Q: The target is a bacterial STAS/SEC14 domain-containing protein: MTNTTPDQLNDKKTTTTLETDLGTFYITGGILMLEAKEDTFISFKTGLPTLLKLSQIMGTRPVVYISHRINSYSVDPTDYKILEKIPTLKGIAVVNTNPNGIQSAKLEKIFFKKPFKIFTDLEIARKWATTLLES

The starting minibinder is: VDYEEQFYQLLAQIARGRVGDFALEILLHVADDPELARGALRAIERVWREHPRIRRKYRRRLRRIRRKIRRALAEAER

A: The structures here are models, and every effect on binding is a prediction drawn from them.

Q: What does Arg18→Lys do, in a binder loop?

A: The starting design has no reliable placement on the target, so Arg18 has no known partners. Predicted binding is essentially unchanged. The placement remains uncertain, and Arg18 stays.

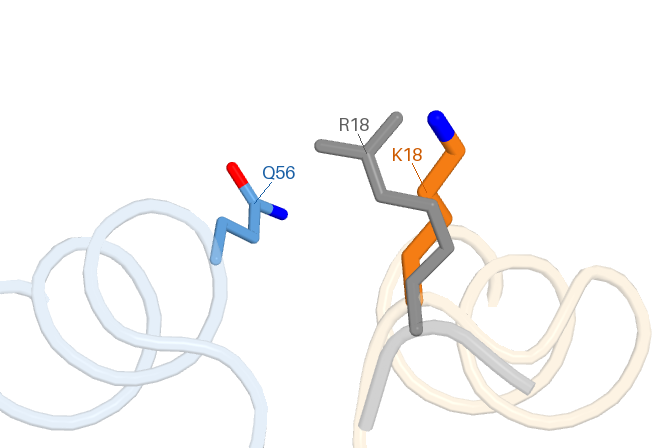
Binder Arg18→Lys near target Gln56, with the old side chain gray, the new one orange and target residues blue. The close-ups each come from a single predicted structure, whose polar contacts are dashed; only those that persist from model to model count as bonds in the text.

Q: And Gln13→Glu + Leu36→Phe, in the binder's first and third helices?

A: Neither original residue has dependable contacts. The mutant performs about the same in silico and still lacks a clear position, so both substitutions are dropped.

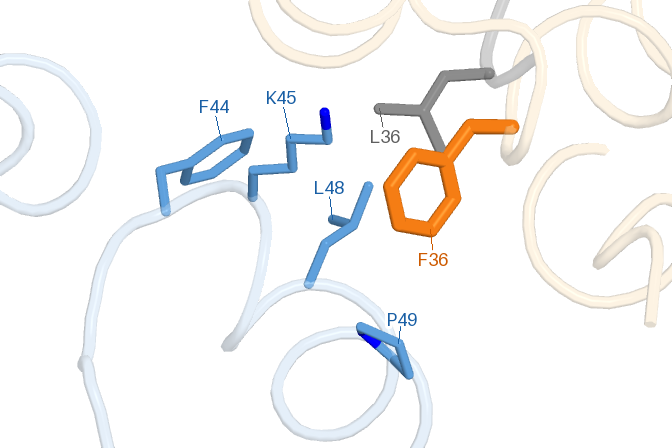
Binder Leu36→Phe near target Phe44, Lys45, Leu48 and Pro49.

Q: What about His29→Leu, in the second helix?

A: His29 likewise has no assignable partners. Leucine is expected to make little difference. With no settled interface to explain this, the starting sequence remains the working design.

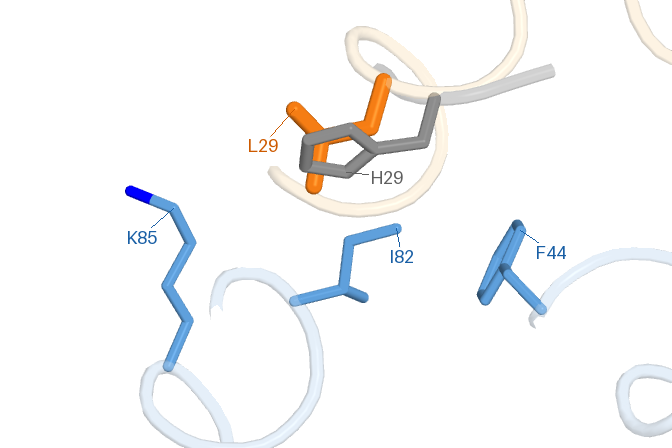
Binder His29→Leu near target Phe44, Ile82 and Lys85.

Q: How does Gln13→Leu fare?

A: Gln13's contacts are still undefined. This substitution is predicted to improve binding and enters the working design. The binder now takes a credible position, with Leu13 against target Gln56. A nonpolar side chain probably covers this part of the target helix more readily than glutamine, which must shed water to do so.

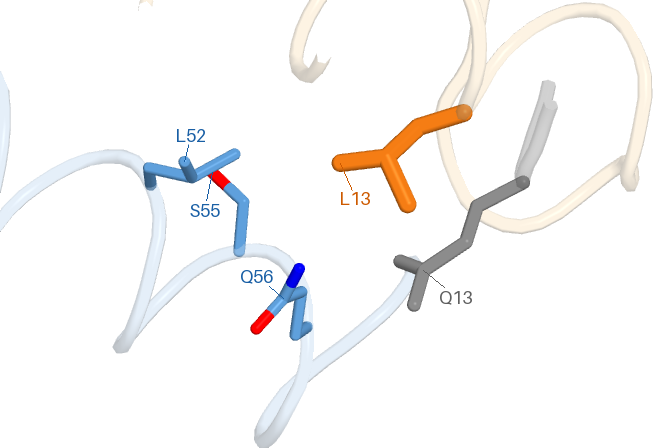
Binder Gln13→Leu near target Leu52, Ser55 and Gln56.

Q: What happens with Leu36→Asp?

A: In the working design, Leu36 rests against target Phe44 and Lys45. Aspartate is expected to hurt, and is not kept. The placement becomes uncertain again, perhaps because a short, charged side chain poorly covers an aromatic ring, even with a lysine nearby.

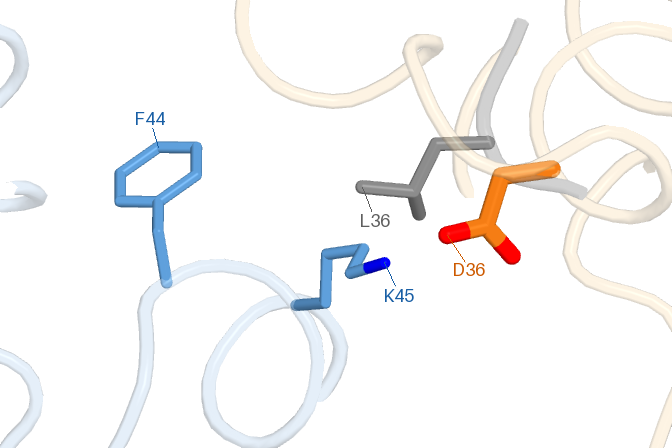
Binder Leu36→Asp near target Phe44 and Lys45.

Q: And Glu25→Tyr, in the second helix?

A: Glu25 lies against target Lys85. The mutant underperforms in silico, so glutamate stays. No reliable arrangement emerges; losing a negative charge beside the lysine, or adding a bulky ring, could be responsible.

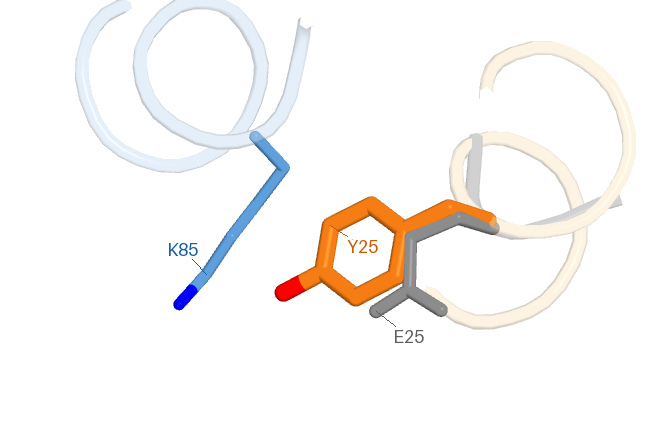
Binder Glu25→Tyr near target Lys85.

Q: What does Leu36→Lys do?

A: It replaces the leucine touching target Phe44 and Lys45. Lysine is predicted to destabilize the complex and is set aside. The binder again loses its defined position. Since both charges fare poorly here, the site probably favors a nonpolar side chain.

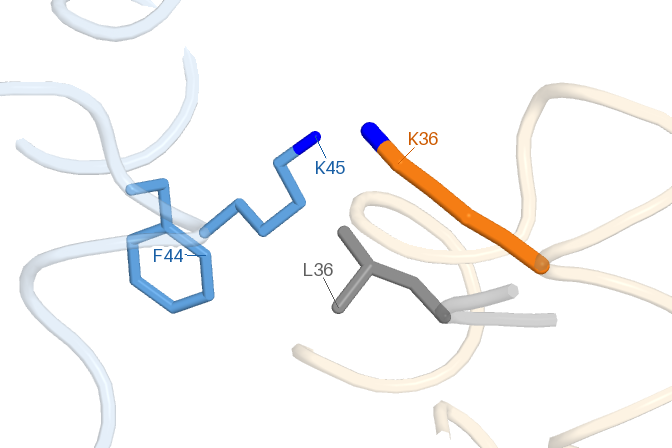
Binder Leu36→Lys near target Phe44 and Lys45.

Q: How about Arg18→His?

A: Arg18 now donates a hydrogen bond to the backbone of target Gln56. Histidine is predicted to impair binding, so arginine remains. The mutant cannot be placed with confidence. Shorter and mostly uncharged, histidine may be less able to reach and engage that backbone.

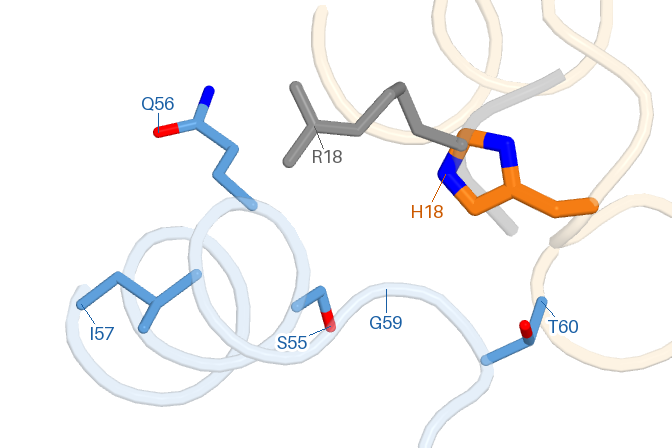
Binder Arg18→His, laid onto the earlier design's pose, near target Ser55, Gln56, Ile57, Gly59 and Thr60.

Q: What follows from Phe22→Trp, in the second helix?

A: Phe22 sits against Ile86 and Pro87 in a target loop. Tryptophan is predicted to stabilize the complex greatly and joins the working design. Its partners are the same, so the larger ring system presumably covers this nonpolar patch more fully.

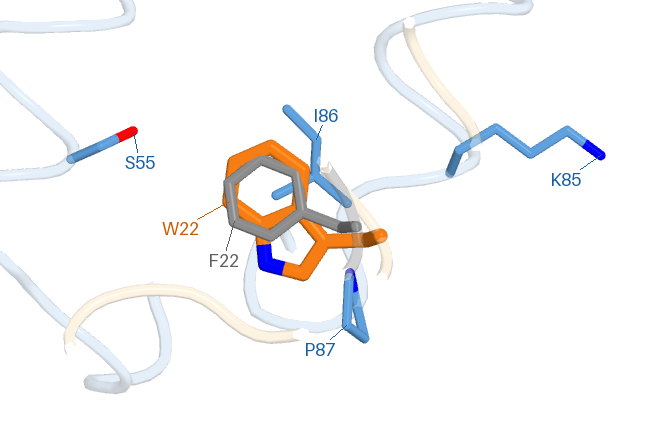
Binder Phe22→Trp near target Ser55, Lys85, Ile86 and Pro87.

Q: And Gln6→Ala, in the first helix?

A: Gln6 lies across target Leu48 and Pro49. The mutant underperforms by a wide margin in silico and is discarded. Alanine keeps Leu48 but loses Pro49, suggesting that glutamine's length supplies useful packing despite its polar tip.

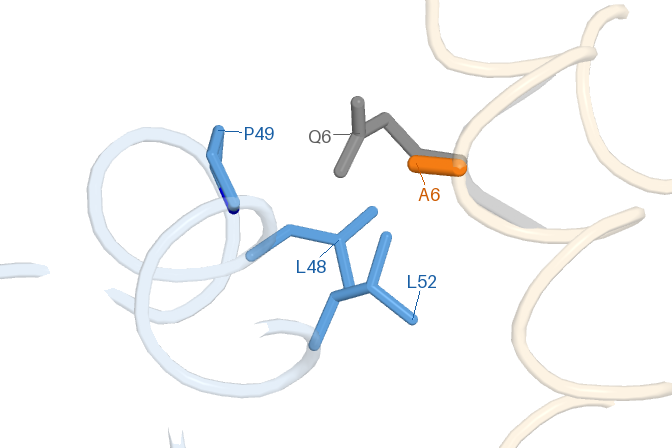
Binder Gln6→Ala near target Leu48, Pro49 and Leu52.

Q: What does Arg18→Lys do with Leu13 and Trp22 present?

A: Here Arg18 hydrogen-bonds to the backbone of target Gln56 and Ile57. Lysine is expected to help, and is carried forward. It keeps the Gln56 bond, gives up Ile57 and nestles against Gly59. Its slimmer tip may fit the end of this target helix better. The same substitution was neutral earlier, possibly because there was no settled interface to refine.

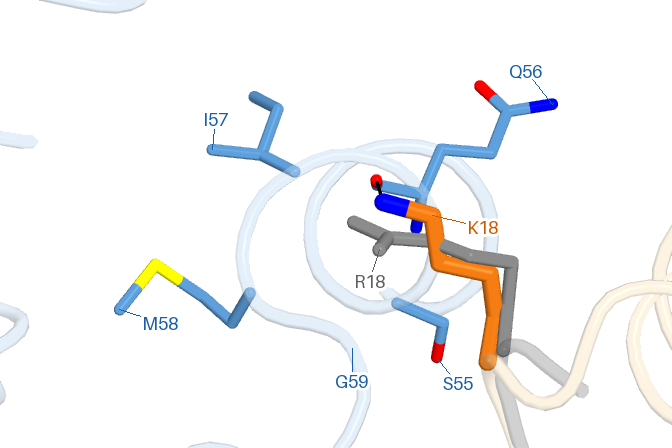
Binder Arg18→Lys near target Ser55, Gln56, Ile57, Met58 and Gly59.

Q: What about Lys18→Ser + His29→Phe?

A: Lys18 engages target Gln56 and Gly59, while His29 touches target Ile82 and Lys85. Together the substitutions are predicted to impair binding severely, and neither is retained. Ser18 loses the hydrogen bond and only grazes Gly59 and Thr60. Phe29 keeps histidine's partners and adds target Lys81, while binder Leu13 loses a contact with target Ser55. Serine's short reach is a plausible cause, but the two effects cannot be separated.

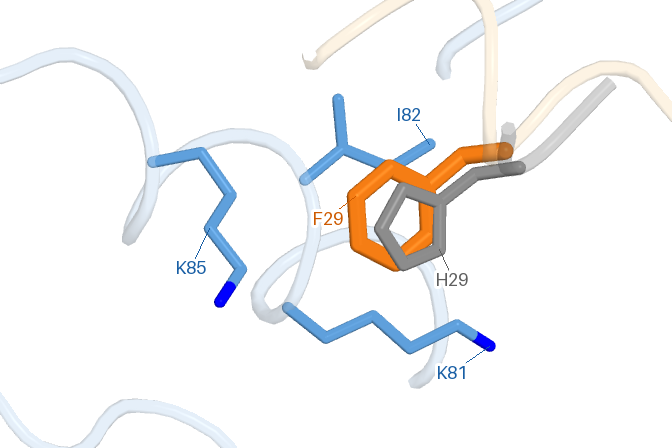
Binder His29→Phe near target Lys81, Ile82 and Lys85.

Q: How does Gln9→Glu turn out, in the first helix?

A: Gln9 leans on target Leu52. Glutamate is expected to hurt considerably, so glutamine stays. Glu9 only brushes Leu52, which binder Gln6 now contacts. Binder Phe7 loses target Phe44, and Lys18 loses its Gln56 bond and Gly59 contact. Since glutamate and glutamine are similar in size, a charge beside nonpolar Leu52 is the likely trigger for this shift.

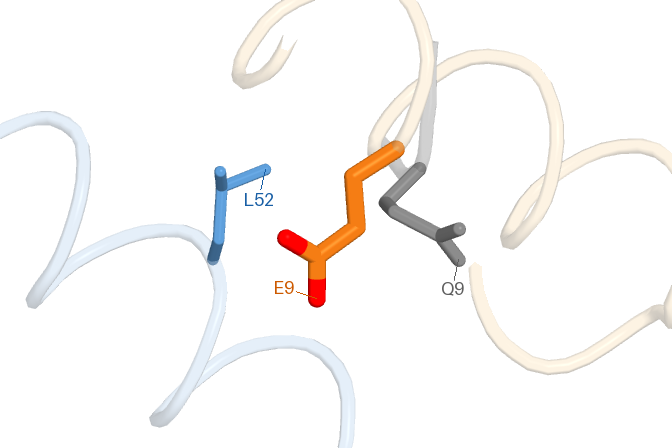
Binder Gln9→Glu near target Leu52.

Q: And Glu35→Arg + Leu36→Lys, in the third helix?

A: Glu35 forms a salt bridge with target Lys45, and Leu36 touches that lysine and Phe44. The pair is predicted to destabilize the complex sharply and is dropped. No dependable placement remains. The new positive charges may repel Lys45, but Leu36→Lys was already unfavorable alone in an earlier design, so arginine's share is unclear.

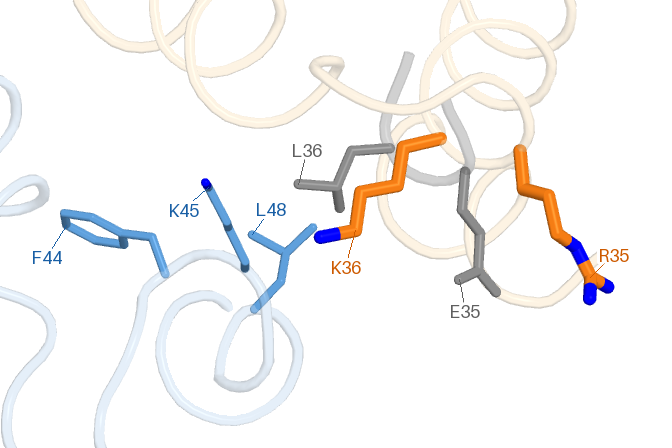
Binder Glu35→Arg + Leu36→Lys near target Phe44, Lys45 and Leu48.

Q: What comes of Ile44→Ala + Ile69→Leu, in the binder's third and fourth helices?

A: Neither isoleucine makes lasting contact with the target. The mutant outperforms the working design in silico and replaces it. The new residues also stay off the interface, so contacts do not explain the gain. Both favor helices more than isoleucine does and might steady the binder's fold, though neither can be credited individually.

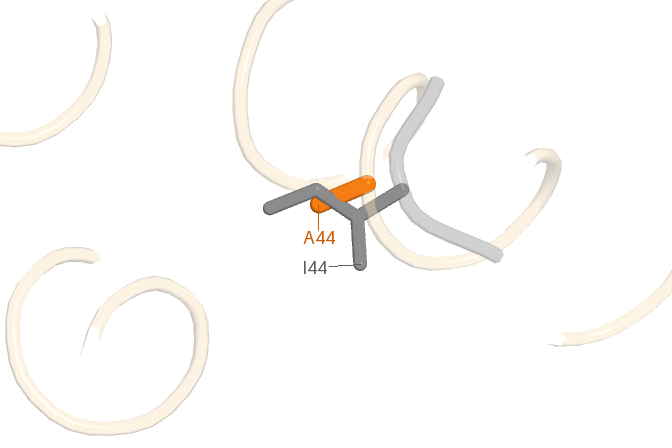
Binder Ile44→Ala, with no target residue close enough to be drawn.

Q: What does Leu13→Pro do?

A: Leu13 covers target Ser55 and Gln56. Proline is predicted to impair binding substantially, and leucine is retained. Pro13 has no consistent target contact. Binder Trp22 picks up Ser55, but Val1 loses target Pro49, and Lys18 loses its hold on Gln56 and Gly59. Proline lacks the backbone hydrogen-bond donor a helix needs, so it probably distorts the first helix as well as removing leucine's packing.

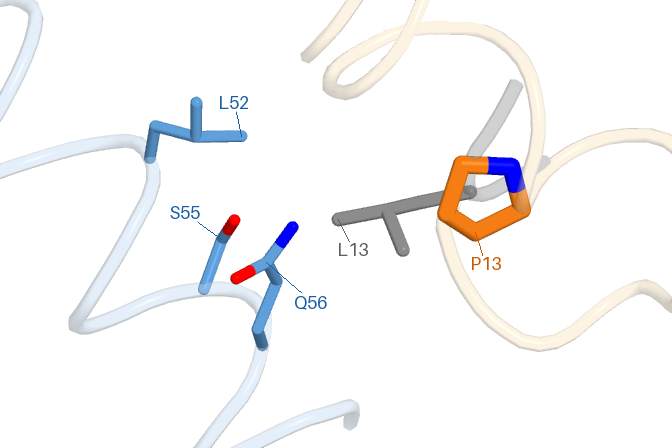
Binder Leu13→Pro near target Leu52, Ser55 and Gln56.

Q: Which design is best overall?

A: The one carrying Gln13→Leu + Arg18→Lys + Phe22→Trp + Ile44→Ala + Ile69→Leu. It far outperforms the start in silico and has a confidently modeled interface.

Its sequence is: VDYEEQFYQLLALIARGKVGDWALEILLHVADDPELARGALRAAERVWREHPRIRRKYRRRLRRIRRKLRRALAEAER

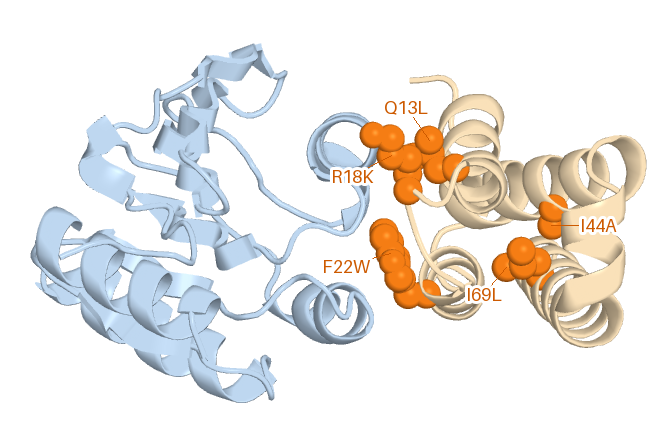
The final complex, with the target pale blue, the binder pale orange and side chains that differ from the start as orange spheres.

Q: What does this target want from a binder?

A: The predictions favor broad nonpolar coverage with polar anchors at the edges. Binder Trp22 supplies a large aromatic surface for target Ile86 and Pro87, and Leu13 a nonpolar, helix-compatible side chain for Ser55 and Gln56. Leu36 covers target Phe44 alongside Phe7, Ile26 and Val30, though these neighbors are untested. Long, uncharged side chains at binder Gln6 and Gln9 suit target Leu48, Pro49 and Leu52.

At the edges, the models favor lysine at binder position 18, reaching the backbone of target Gln56. They also place acidic side chains by the target's lysines: Asp33 and Glu35 form salt bridges with Lys45, and Glu25 lies against Lys85.

The predictions argue against either charge at binder position 36, an acid at 9, alanine at 6, shorter side chains at 18, tyrosine at 25, proline at 13 and added positive charge facing target Lys45.